Designing a small protein binder for an alphaproteobacterial biotin–protein ligase

Our target is biotin–[biotin carboxyl-carrier protein] ligase from Alphaproteobacteria, possibly just one domain of it.

Target sequence: MFALAPTAHSTGYRLEAHDTVTSTNALALERALEGDPGNLWIVSKHQSGGRGRRGRVWDTPSGNLAATTLVVASIPPATAATLGFVAGLSLSDALVATAGNHRFELKWPNDVLADGAKLSGILLESTVFSDGRLAVAVGIGVNIVAHPTDLPYPATSLAALGSKVDAEGLFFALSDAWIDNMRLWDEGRGLPRIRERWLARAAGLGTRVTIRVDGRVASGIFETIDDACRFVIREDDNSLVHIAAGDVHFGAVASVRE

Starting binder, 92 residues: MEVLLEKLLKISEEEVKEKIKELAKELGIKLNDDIILYKAGVISLVAKNPEEYRLVKFFEIDDNLYRLKVMFKGKKEGFEKLLEIVKKVIKE

The two are predicted to dock like this:
């Protein structure tokens, strides 16, 4: 049975647990449109209608974690986008606390790796109210019991790593870690410390990478993330390129397709 | 029982590492130097099921400023033992 950590409960977070849900992100945004003030976790071990672009259906194996926290706030969209780093740090902290002896790394912009393989994906989706507030669904998918195969990149699960941690155990630790990192984030005022901690766990720091930016391909050494948490590479001509999280959308319901 | 205790400590990272080692010894936990000490100052002691747990965590808020957190769910005797050890190691 899913439960919030005492830190989350004492902060006023609520929990809505489902056996099966279409999408935890979609449901979180639906709750916001119905007037929910945020500080809500929606969790499930199964998504029956996981969404991809253009009406694709994404199956989630039963027993994996689908967790979304809803943030409703008057903050700039650029500040809201940094919630992805808060989610990555929070999941990394929870994984260290529960699953132990593995290398948990953060892959910019929204992946969590275990021993070099994708363990989790983070997806931010949002909508804007007429009064200018944002509702942000911070979606965290974690491979617990199973992971996809036949992908162009390595993937893993907690079970494949030999962990006995289940979705409920990980979520409990996640709900606590989220509180600590949200306090540190302080609606963006704490981004320097968030950036520092994110970089300490970054995958590929100091290595050559390639990334697509606005239809262009940029290649160089992953040098840092900047004060706005953009991905910074050093190209061969010694110039720096700053890359924002380009695919995170803030807007109408149609833009929240996964 | 279910308990949350928090305290701010003006303490260096090096002192936190030493207290983490002492807590692990007193609690009978084997440390992996790479896991426990490096990225959030966290010792996490997790029960094998979600109905019982204990967590002792040092979270760095700022340079030389940590939040010590104790979270516990279980029998009262278990909490009293945990608190006694934490108080001994932290010292006031």
């Amino acid at each position: 049975m899913f439960a919030l950590a005492p830190t989350a409960h004492s902060t006023g977070y609520r929990l809505e647990a489902h056996d099966t849900v279409t999408s935890t992100n979609a449901l979180a945004l639906e709750r916001a449109l119905e007037g929910d003030p945020g500080n809500l976790w929606i969790v499930s071990k199964h998504q029956s209608g996981g969404r991809g672009r253009r009406g694709r259906v994404w199956d989630t194996p039963s027993g994996n974690l689908a967790a979304t926290t809803l943030v409703v706030a008057s903050i700039p969209p650029a500040t809201a986008a940094t919630l992805g780093f808060v989610a990555g740090l929070s999941l990394s902290d929870a994984l260290v606390a529960t699953a132990g002896n593995h290398r948990f790394e953060l892959k910019w912009p929204n992946d969590v790796l275990a021993d070099g393989a994708k363990l989790s994906g983070i997806l931010l989706e949002s909508t804007v109210f007429s009064d200018g507030r944002l509702a942000v669904a911070v979606g965290i998918g974690v491979n617990i019991v199973a992971h996809p195969t036949d992908l162009p990149y390595p993937a893993t699960s907690l079970a494949a790593l030999g962990s006995k941690v289940d979705a409920e155990g990980l979520f409990f630790a996640l709900s606590d870690a989220w509180i600590d990192n949200m306090r540190l984030w302080d609606e963006g005022r704490g981004l320097p410390r968030i950036r520092e901690r994110w970089l300490a766990r970054a995958a590929g720091l100091g290595t050559r990478v390639t990334i697509r930016v606005d239809g262009r391909v940029a290649s160089g050494i992953f040098e840092t993330i900047d004060d706005a948490c953009r991905f910074v590479i050093r190209e061969d001509d010694n110039s720096l390129v700053h890359i924002a999280a380009g695919d995170v959308h803030f807007g109408a319901v149609a833009s929240v397709r996964e | 029982m279910e308990v949350l205790l928090e305290k701010l400590l003006k303490i260096s990272e090096e002192e936190v590492k030493e207290k983490i080692k002492e807590l692990a010894k007193e609690l009978g936990i084997k440390l992996n130097d790479d896991i426990i000490l490096y990225k959030a100052g966290v010792i996490s002691l997790v029960a094998k099921n979600p109905e019982e747990y204990r967590l002792v965590k040092f979270f760095e808020i700022d340079d030389n400023l940590y939040r010590l957190k104790v979270m516990f769910k279980g029998k009262k005797e278990g909490f009293e033992k945990l608190l006694e050890i934490v108080k001994k190691v932290i010292k006031e």

Every structure and every binding outcome described here is computed, and none has been measured in the laboratory.

Trial 1 starts from that binder, our first current lead, and makes two edits, F59→Y and K69→Q. With this pair, the predicted hold of the binder on the target loosens. Both positions lie on neighboring binder strands. F59 packs on the target's D180 and L184; Y59 keeps D180, adding a hydrogen bond to its backbone, but loses L184. K69 forms salt bridges with the target's D176 and D180, while Q69 only grazes T7. Glutamine carries no charge, so it probably cannot replace that pairing with two acids. The pose also shifts, and the binder's D62 loses its salt bridge to the target's R193. The two edits came together, so the blame cannot be divided. The lead stays as it was.

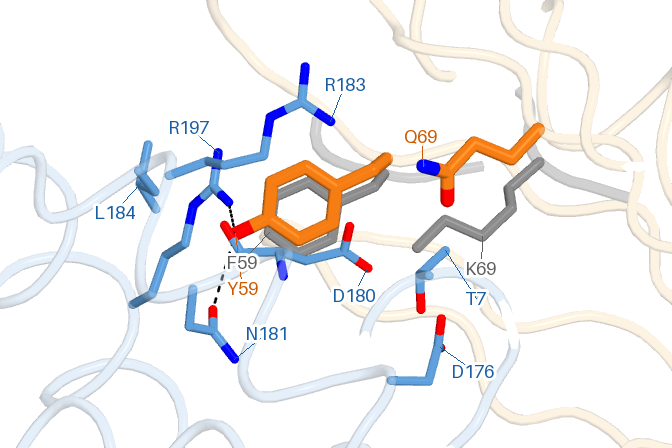
Close-up of F59→Y and K69→Q, with the old side chain gray, the new one orange, and target residues T7, D176, D180, N181, R183, L184 and R197 blue. Dashes in these pictures mark polar contacts in a single prediction; the text goes by what most predictions agree on, which may be fewer bonds.

Trial 2 makes one edit, K39→L, in a binder loop. Our calculations indicate that it strongly disfavors complex formation with the target. In the lead, K39 makes only slight contact with the target's R201. With L39, the model no longer settles on a trustworthy placement for the binder, so there are no new contacts to read. Leucine swaps a charged, water-loving side chain for a greasy one, which may not suit this spot, but the small contact lost does not explain so large a drop. The lead is unchanged.

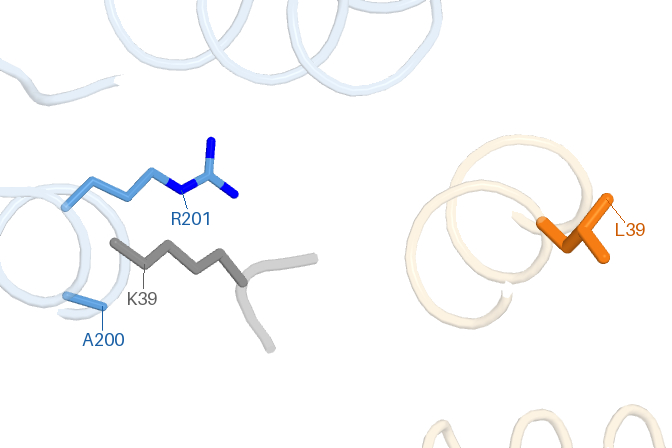
Close-up of K39→L, the variant laid onto the earlier design's pose, with target residues A200 and R201.

Trial 3 is K48→Y, on the binder's second strand. Against the target, this variant is predicted to perform better than the running best. K48 has no lasting contact with the target. Y48 packs on G169 and F172, both on a target helix, and elsewhere the binder's K69 now also packs on the target's D176. A likely reason is that an aromatic ring finds a better partner in F172 than a lysine does. K48→Y is carried forward, and this design becomes the current lead.

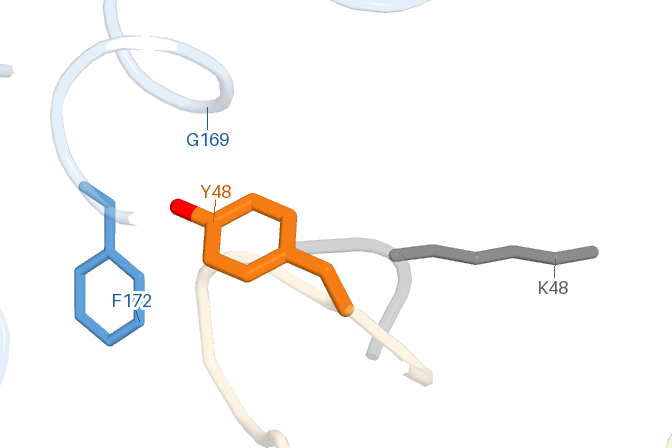
Close-up of K48→Y, the old binder laid onto the new pose, with target residues G169 and F172.

Trial 4 is Y38→F, in the same binder loop as K39. The predicted outcome of this edit for engagement of the target is a loss. The edit removes only a hydroxyl group, and neither Y38 nor F38 has a steady contact with the target. What changes is elsewhere: the binder's Y53 stops packing on the target's P6. That fits a weaker interface, but the contacts do not show how position 38 would cause it. Y38 stays in the lead.

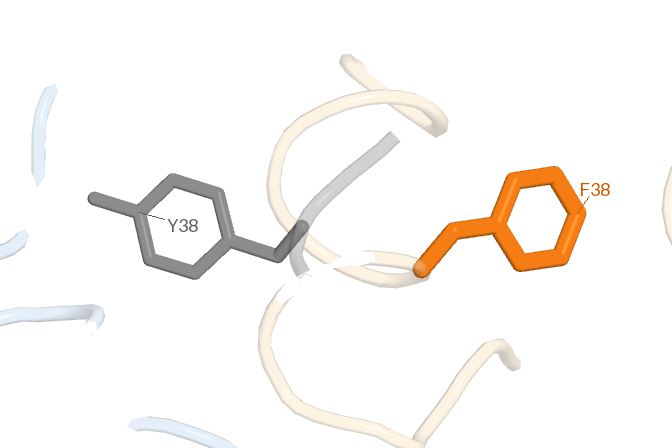
Close-up of Y38→F, the old binder laid onto the new pose, with no target residue close enough to be drawn.

Trial 5 combines Y48→H, D62→M and R67→L. With these three edits, the predicted hold of the binder on the target loosens greatly. Y48 gives up its packing on the target's G169 and F172, and H48 merely brushes D166. D62, on the third strand, has a salt bridge with the target's R193; M62 has no steady contact. R67, on the fourth strand, sits near the target's R183, a like charge, yet removing it with L67 brings no new contact. The binder's A40 gains packing on the target's R197, but Y53 loses P6, F59 loses N181 and D63 loses its salt bridge to R193. Losing acidic partners for R193 probably hurts, though no single edit can be blamed. The lead stands.

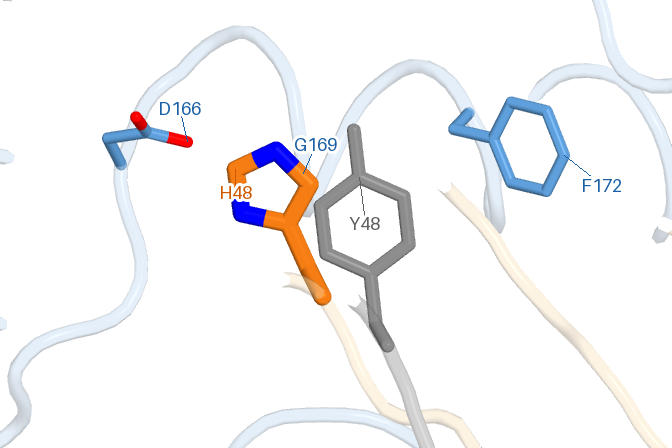
Close-up of Y48→H, with target residues D166, G169 and F172.

Trial 6 pairs Y38→L with D62→W. Our calculations indicate that this pair strongly disfavors complex formation with the target. Y38 had no steady contact to lose, whereas D62 had its salt bridge with the target's R193. The model gives no reliable placement for the variant, so the new side chains cannot be read. Tryptophan has no negative charge to offer an arginine, which may be part of the trouble, but the edits were not tested apart. Neither is kept.

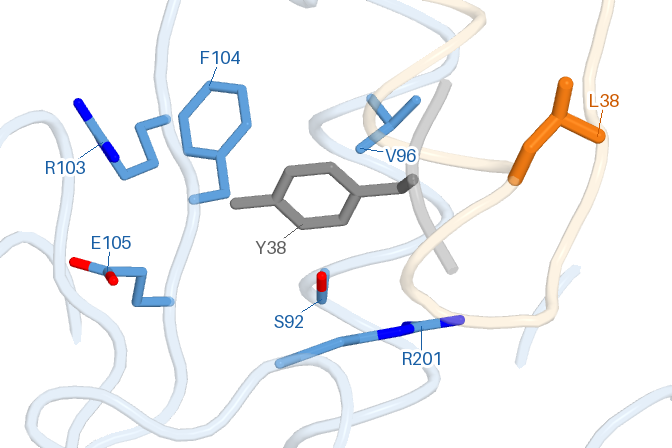
Close-up of Y38→L, the variant laid onto the earlier design's pose, with target residues S92, V96, R103, F104, E105 and R201.

Trial 7 makes three edits: V46→G on the second strand, and F72→Y and K73→R on the fourth. Against the target, this variant is predicted to perform better than the running best. V46 packs on the target's A97, and G46 hardly reaches it. Position 72 has no steady contact either way, while R73 packs on F172 where K73 had nothing lasting. The binder's Y48 gains a hydrogen bond to the target's D166, and Y53 gains one to the backbone of A97 along with packing on T98. On the other side, E6 loses its salt bridge with R183, Y53 loses P6 and F59 loses N181. The new polar contacts made by the two tyrosines may outweigh those losses, but the three edits share the credit. All three are carried forward, joining Y48 in the lead.

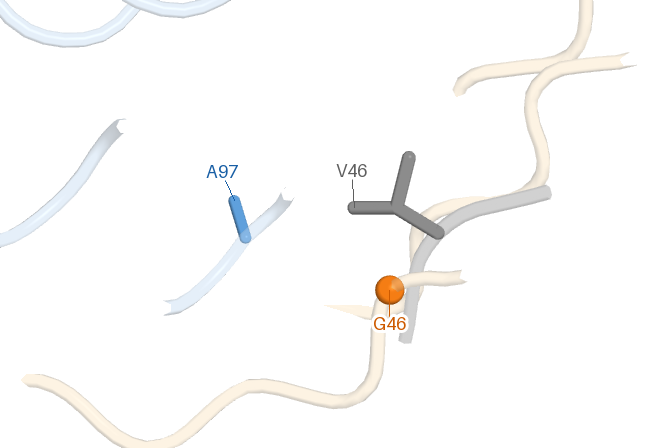
Close-up of V46→G, with target residue A97.

Trial 8 combines K39→E, G41→P and V42→R, running from the binder's loop into its second strand. The predicted outcome of these edits for engagement of the target is a heavy loss. E39 makes only slight contact with V96 and R201, P41 has no steady contact, and R42 loses the packing that V42 had on the target's D93. Beyond the edited sites, A40 loses its backbone hydrogen bond to R201, Y53 its hydrogen bond to the backbone of A97, and K69 its packing on D176. On charge alone, E39 near R201 and R42 near D93 might look attractive, yet neither pair forms a salt bridge in the model. Nothing separates the three edits, and the lead stays.

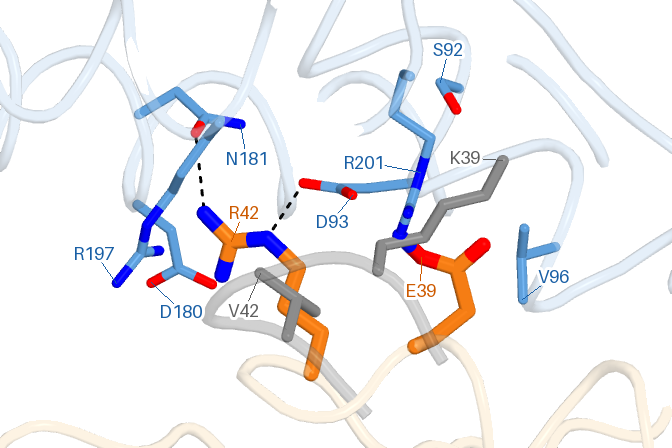
Close-up of K39→E and V42→R, with target residues S92, D93, V96, D180, N181, R197 and R201.

Trial 9 is Y53→I, on the third strand. With this edit, the predicted hold of the binder on the target loosens greatly. Y53 makes a hydrogen bond to the backbone of the target's A97 and packs on T98 and F172. I53 keeps only F172. Y48 picks up packing on K164, but K69 loses D176 and M71 loses F172. Isoleucine is greasy enough to stay on F172, but it has neither a hydroxyl nor a ring, and that probably accounts for much of the loss. Y53 stays.

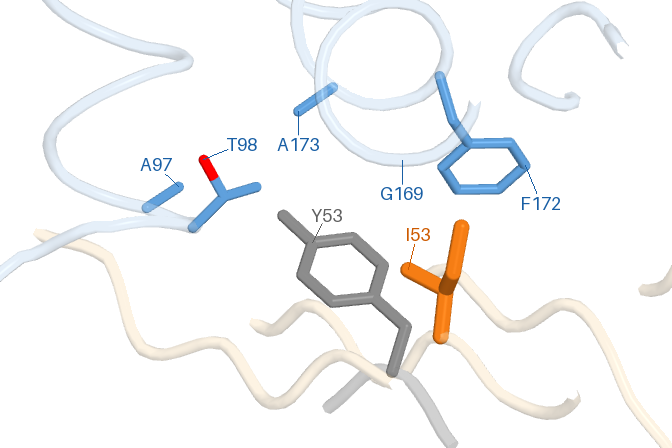
Close-up of Y53→I, with target residues A97, T98, G169, F172 and A173.

Trial 10 is F59→P, also on the third strand. Our calculations indicate that it strongly disfavors complex formation with the target. F59 packs on the target's D180 and L184; with P59 the model finds no dependable placement. Proline fits poorly within most strands and also lacks the aromatic ring, so either effect may contribute. The lead keeps F59.

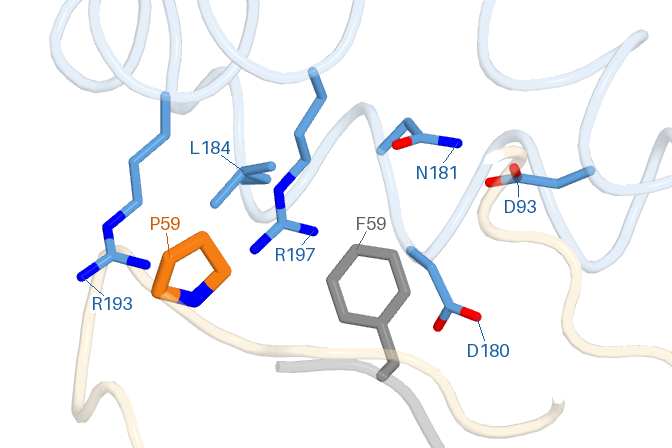
Close-up of F59→P, the variant laid onto the earlier design's pose, with target residues D93, D180, N181, L184, R193 and R197.

Trial 11 combines G41→A, Y48→S and F59→Y. Against the target, this variant is predicted to perform worse than the running best. A41 loses a slight contact with R197. Y48 packs on the target's T98, V165, D166 and G169 and hydrogen-bonds to D166; S48 keeps only T98. Y59 does well on paper, still packing on D180 and L184 and adding hydrogen bonds to N181, R197 and the backbone of D180. Y53 also gains packing on A173, but it loses its hydrogen bond to the backbone of A97, A40 loses its backbone hydrogen bond to R201, and V42 loses D93. Serine is probably too small to cover what tyrosine covers, though the edits cannot be separated. The lead is unchanged.

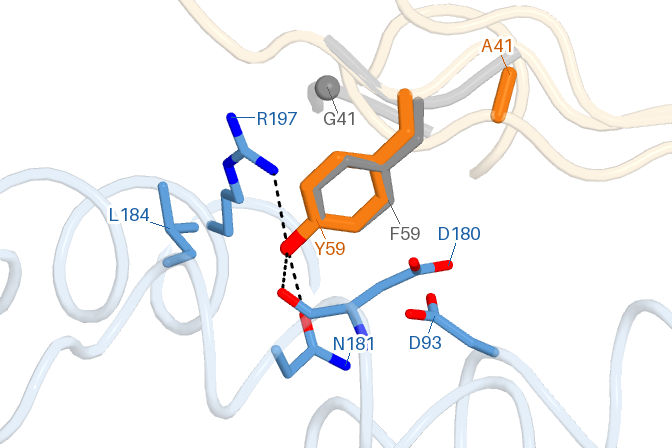
Close-up of F59→Y and G41→A, with target residues D93, D180, N181, L184 and R197.

Trial 12 pairs E2→K with Y53→R. The predicted outcome of these edits for engagement of the target is a heavy loss. E2, on the first strand, packs on the target's P6 and F172; K2 keeps only P6. R53, like I53 before it, keeps F172 but loses T98 and the hydrogen bond to the backbone of A97. K69 trades D176 for T7, L55 loses A97 and M71 loses F172. Arginine is polar but not aromatic, so polarity alone does not seem to replace tyrosine here, although E2→K may share the blame. Both edits are dropped.

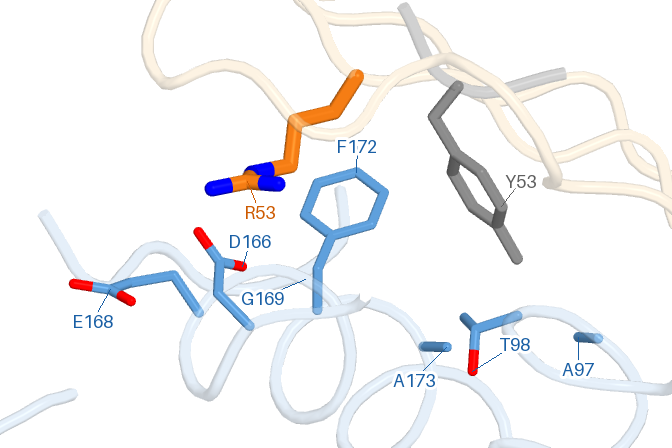
Close-up of Y53→R, with target residues A97, T98, D166, E168, G169, F172 and A173.

Trial 13 pairs L4→V on the first strand with E60→P on the third. With these edits, the predicted hold of the binder on the target loosens. V4 still packs on the target's P6 and T7, as L4 does. P60 keeps the backbone hydrogen bond to R197 and packs on it, but the salt bridge from E60 is gone, as expected when a neutral residue replaces an acid. Y53 also loses its hydrogen bond to the backbone of A97, and M71 loses F172. The lost charge pair is a plausible cause, not an isolated one. The lead stays.

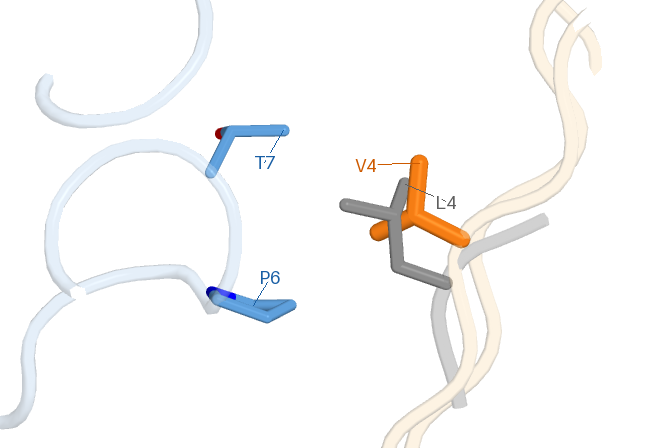
Close-up of L4→V, with target residues P6 and T7.

Trial 14 pairs I36→P, in the loop, with I61→L, on the third strand. Our calculations indicate that this pair favors complex formation with the target. I36 brushes V96 and N101, and P36 brushes R103 instead. L61 gains a backbone hydrogen bond to the target's R193, where I61 had no steady contact. A40 now packs on R197, and R67 forms a salt bridge with D180. That added pairing of opposite charges may help, but the credit belongs to the pair of edits. Both are carried forward into a new lead.

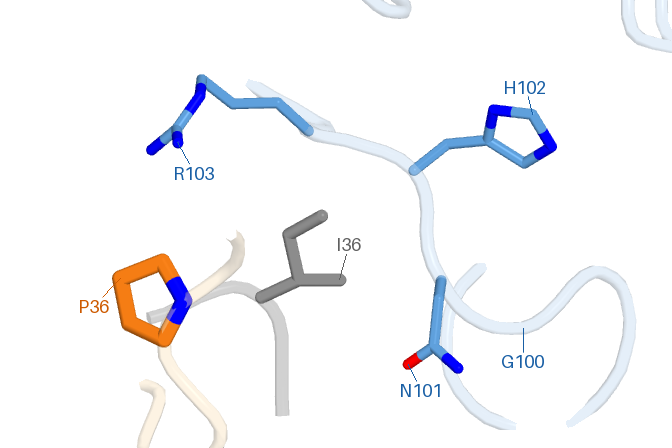
Close-up of I36→P, with target residues G100, N101, H102 and R103.

Trial 15 combines K39→Q, A40→K and D62→E. Against the target, this variant is predicted to perform about on par with the running best. Q39 still packs on R201 but loses the backbone hydrogen bond to it. K40 packs on E196, R197 and A200, forms a salt bridge with E196 and makes a backbone hydrogen bond to R201, while G41 gains one to R197. E62 keeps the negative charge of D62 but only touches R193, without a salt bridge. The gains and losses may roughly cancel. With no clear advantage, the lead stays.

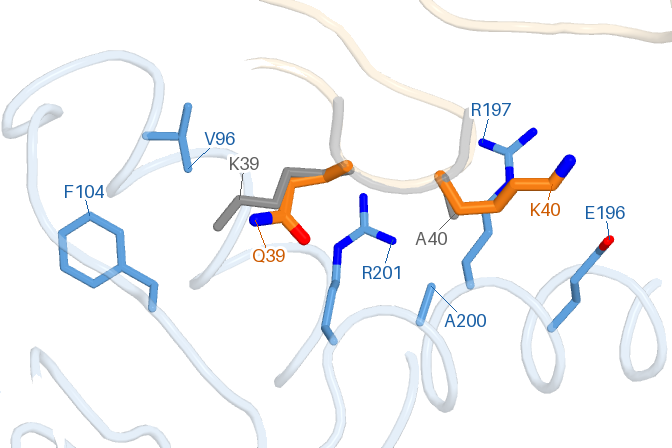
Close-up of A40→K and K39→Q, with target residues V96, F104, E196, R197, A200 and R201.

Trial 16 is L37→A, in the loop. The predicted outcome of this edit for engagement of the target is essentially no change. Neither L37 nor A37 has a steady contact with the target. The neighboring I35 loses its packing on N101 and H102, yet the prediction hardly moves, and the contacts do not explain why. The lead keeps L37.

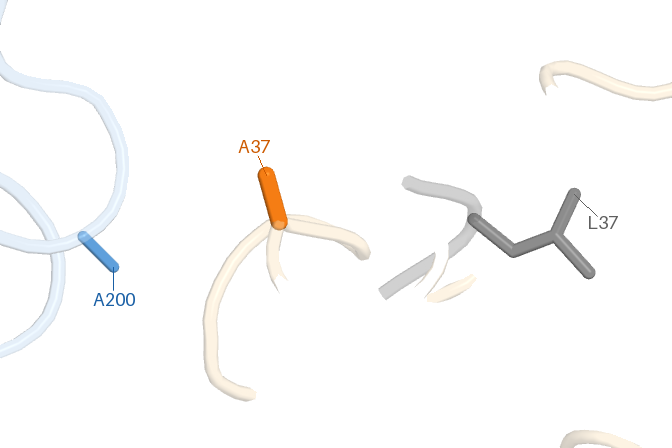
Close-up of L37→A, the old binder laid onto the new pose, with target residue A200.

The overall best is therefore the lead from trial 14, carrying K48→Y, V46→G, F72→Y, K73→R, I36→P and I61→L. It is predicted to bind far better than the starting design, and its modelled interface is confident.

Final binder: MEVLLEKLLKISEEEVKEKIKELAKELGIKLNDDIPLYKAGVISLGAYNPEEYRLVKFFELDDNLYRLKVMYRGKKEGFEKLLEIVKKVIKE

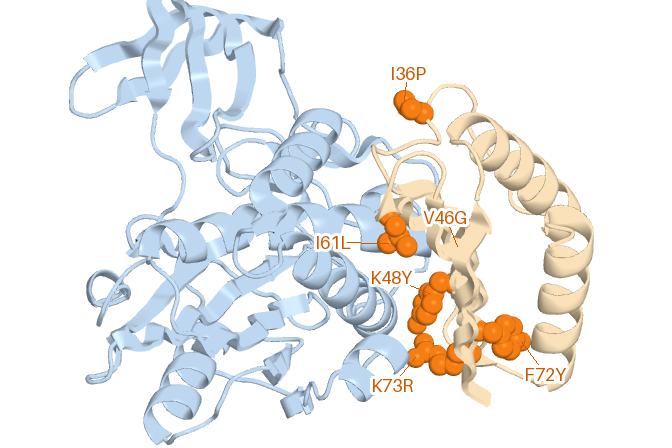
The whole final complex, target pale blue and binder pale orange, with side chains that differ from the start shown as orange spheres.

So what does this target want from a binder? Around F172, the predictions favor aromatic side chains at binder positions 48 and 53. Tyrosine at 48 is the clearest single gain, while histidine and serine there appear only in weaker combinations. At 53, isoleucine alone does badly, and arginine does badly alongside another edit. Position 59 packs on D180 and L184: keep phenylalanine and avoid proline. Tyrosine there appears only in losing combinations, so its own effect is open.

Charge matters too. The target's D176 and D180 call for positive side chains, supplied by K57, K69 and R67, although K57 was never varied and K69→Q was tested only with another edit. The target's R193 pairs with D62. Uncharged replacements there accompany large losses, and glutamate holds level within a mixed set. At the target's P6, greasy L4 and M71 supply packing, but L4→V was never tested alone.

In the loop, avoid leucine at 39, and keep Y38, whose value the contacts do not explain. L37 seems to tolerate trimming to alanine. Proline at 36 and leucine at 61 are favored as a pair, as are G46, Y72 and R73 as a trio; which members matter remains unknown.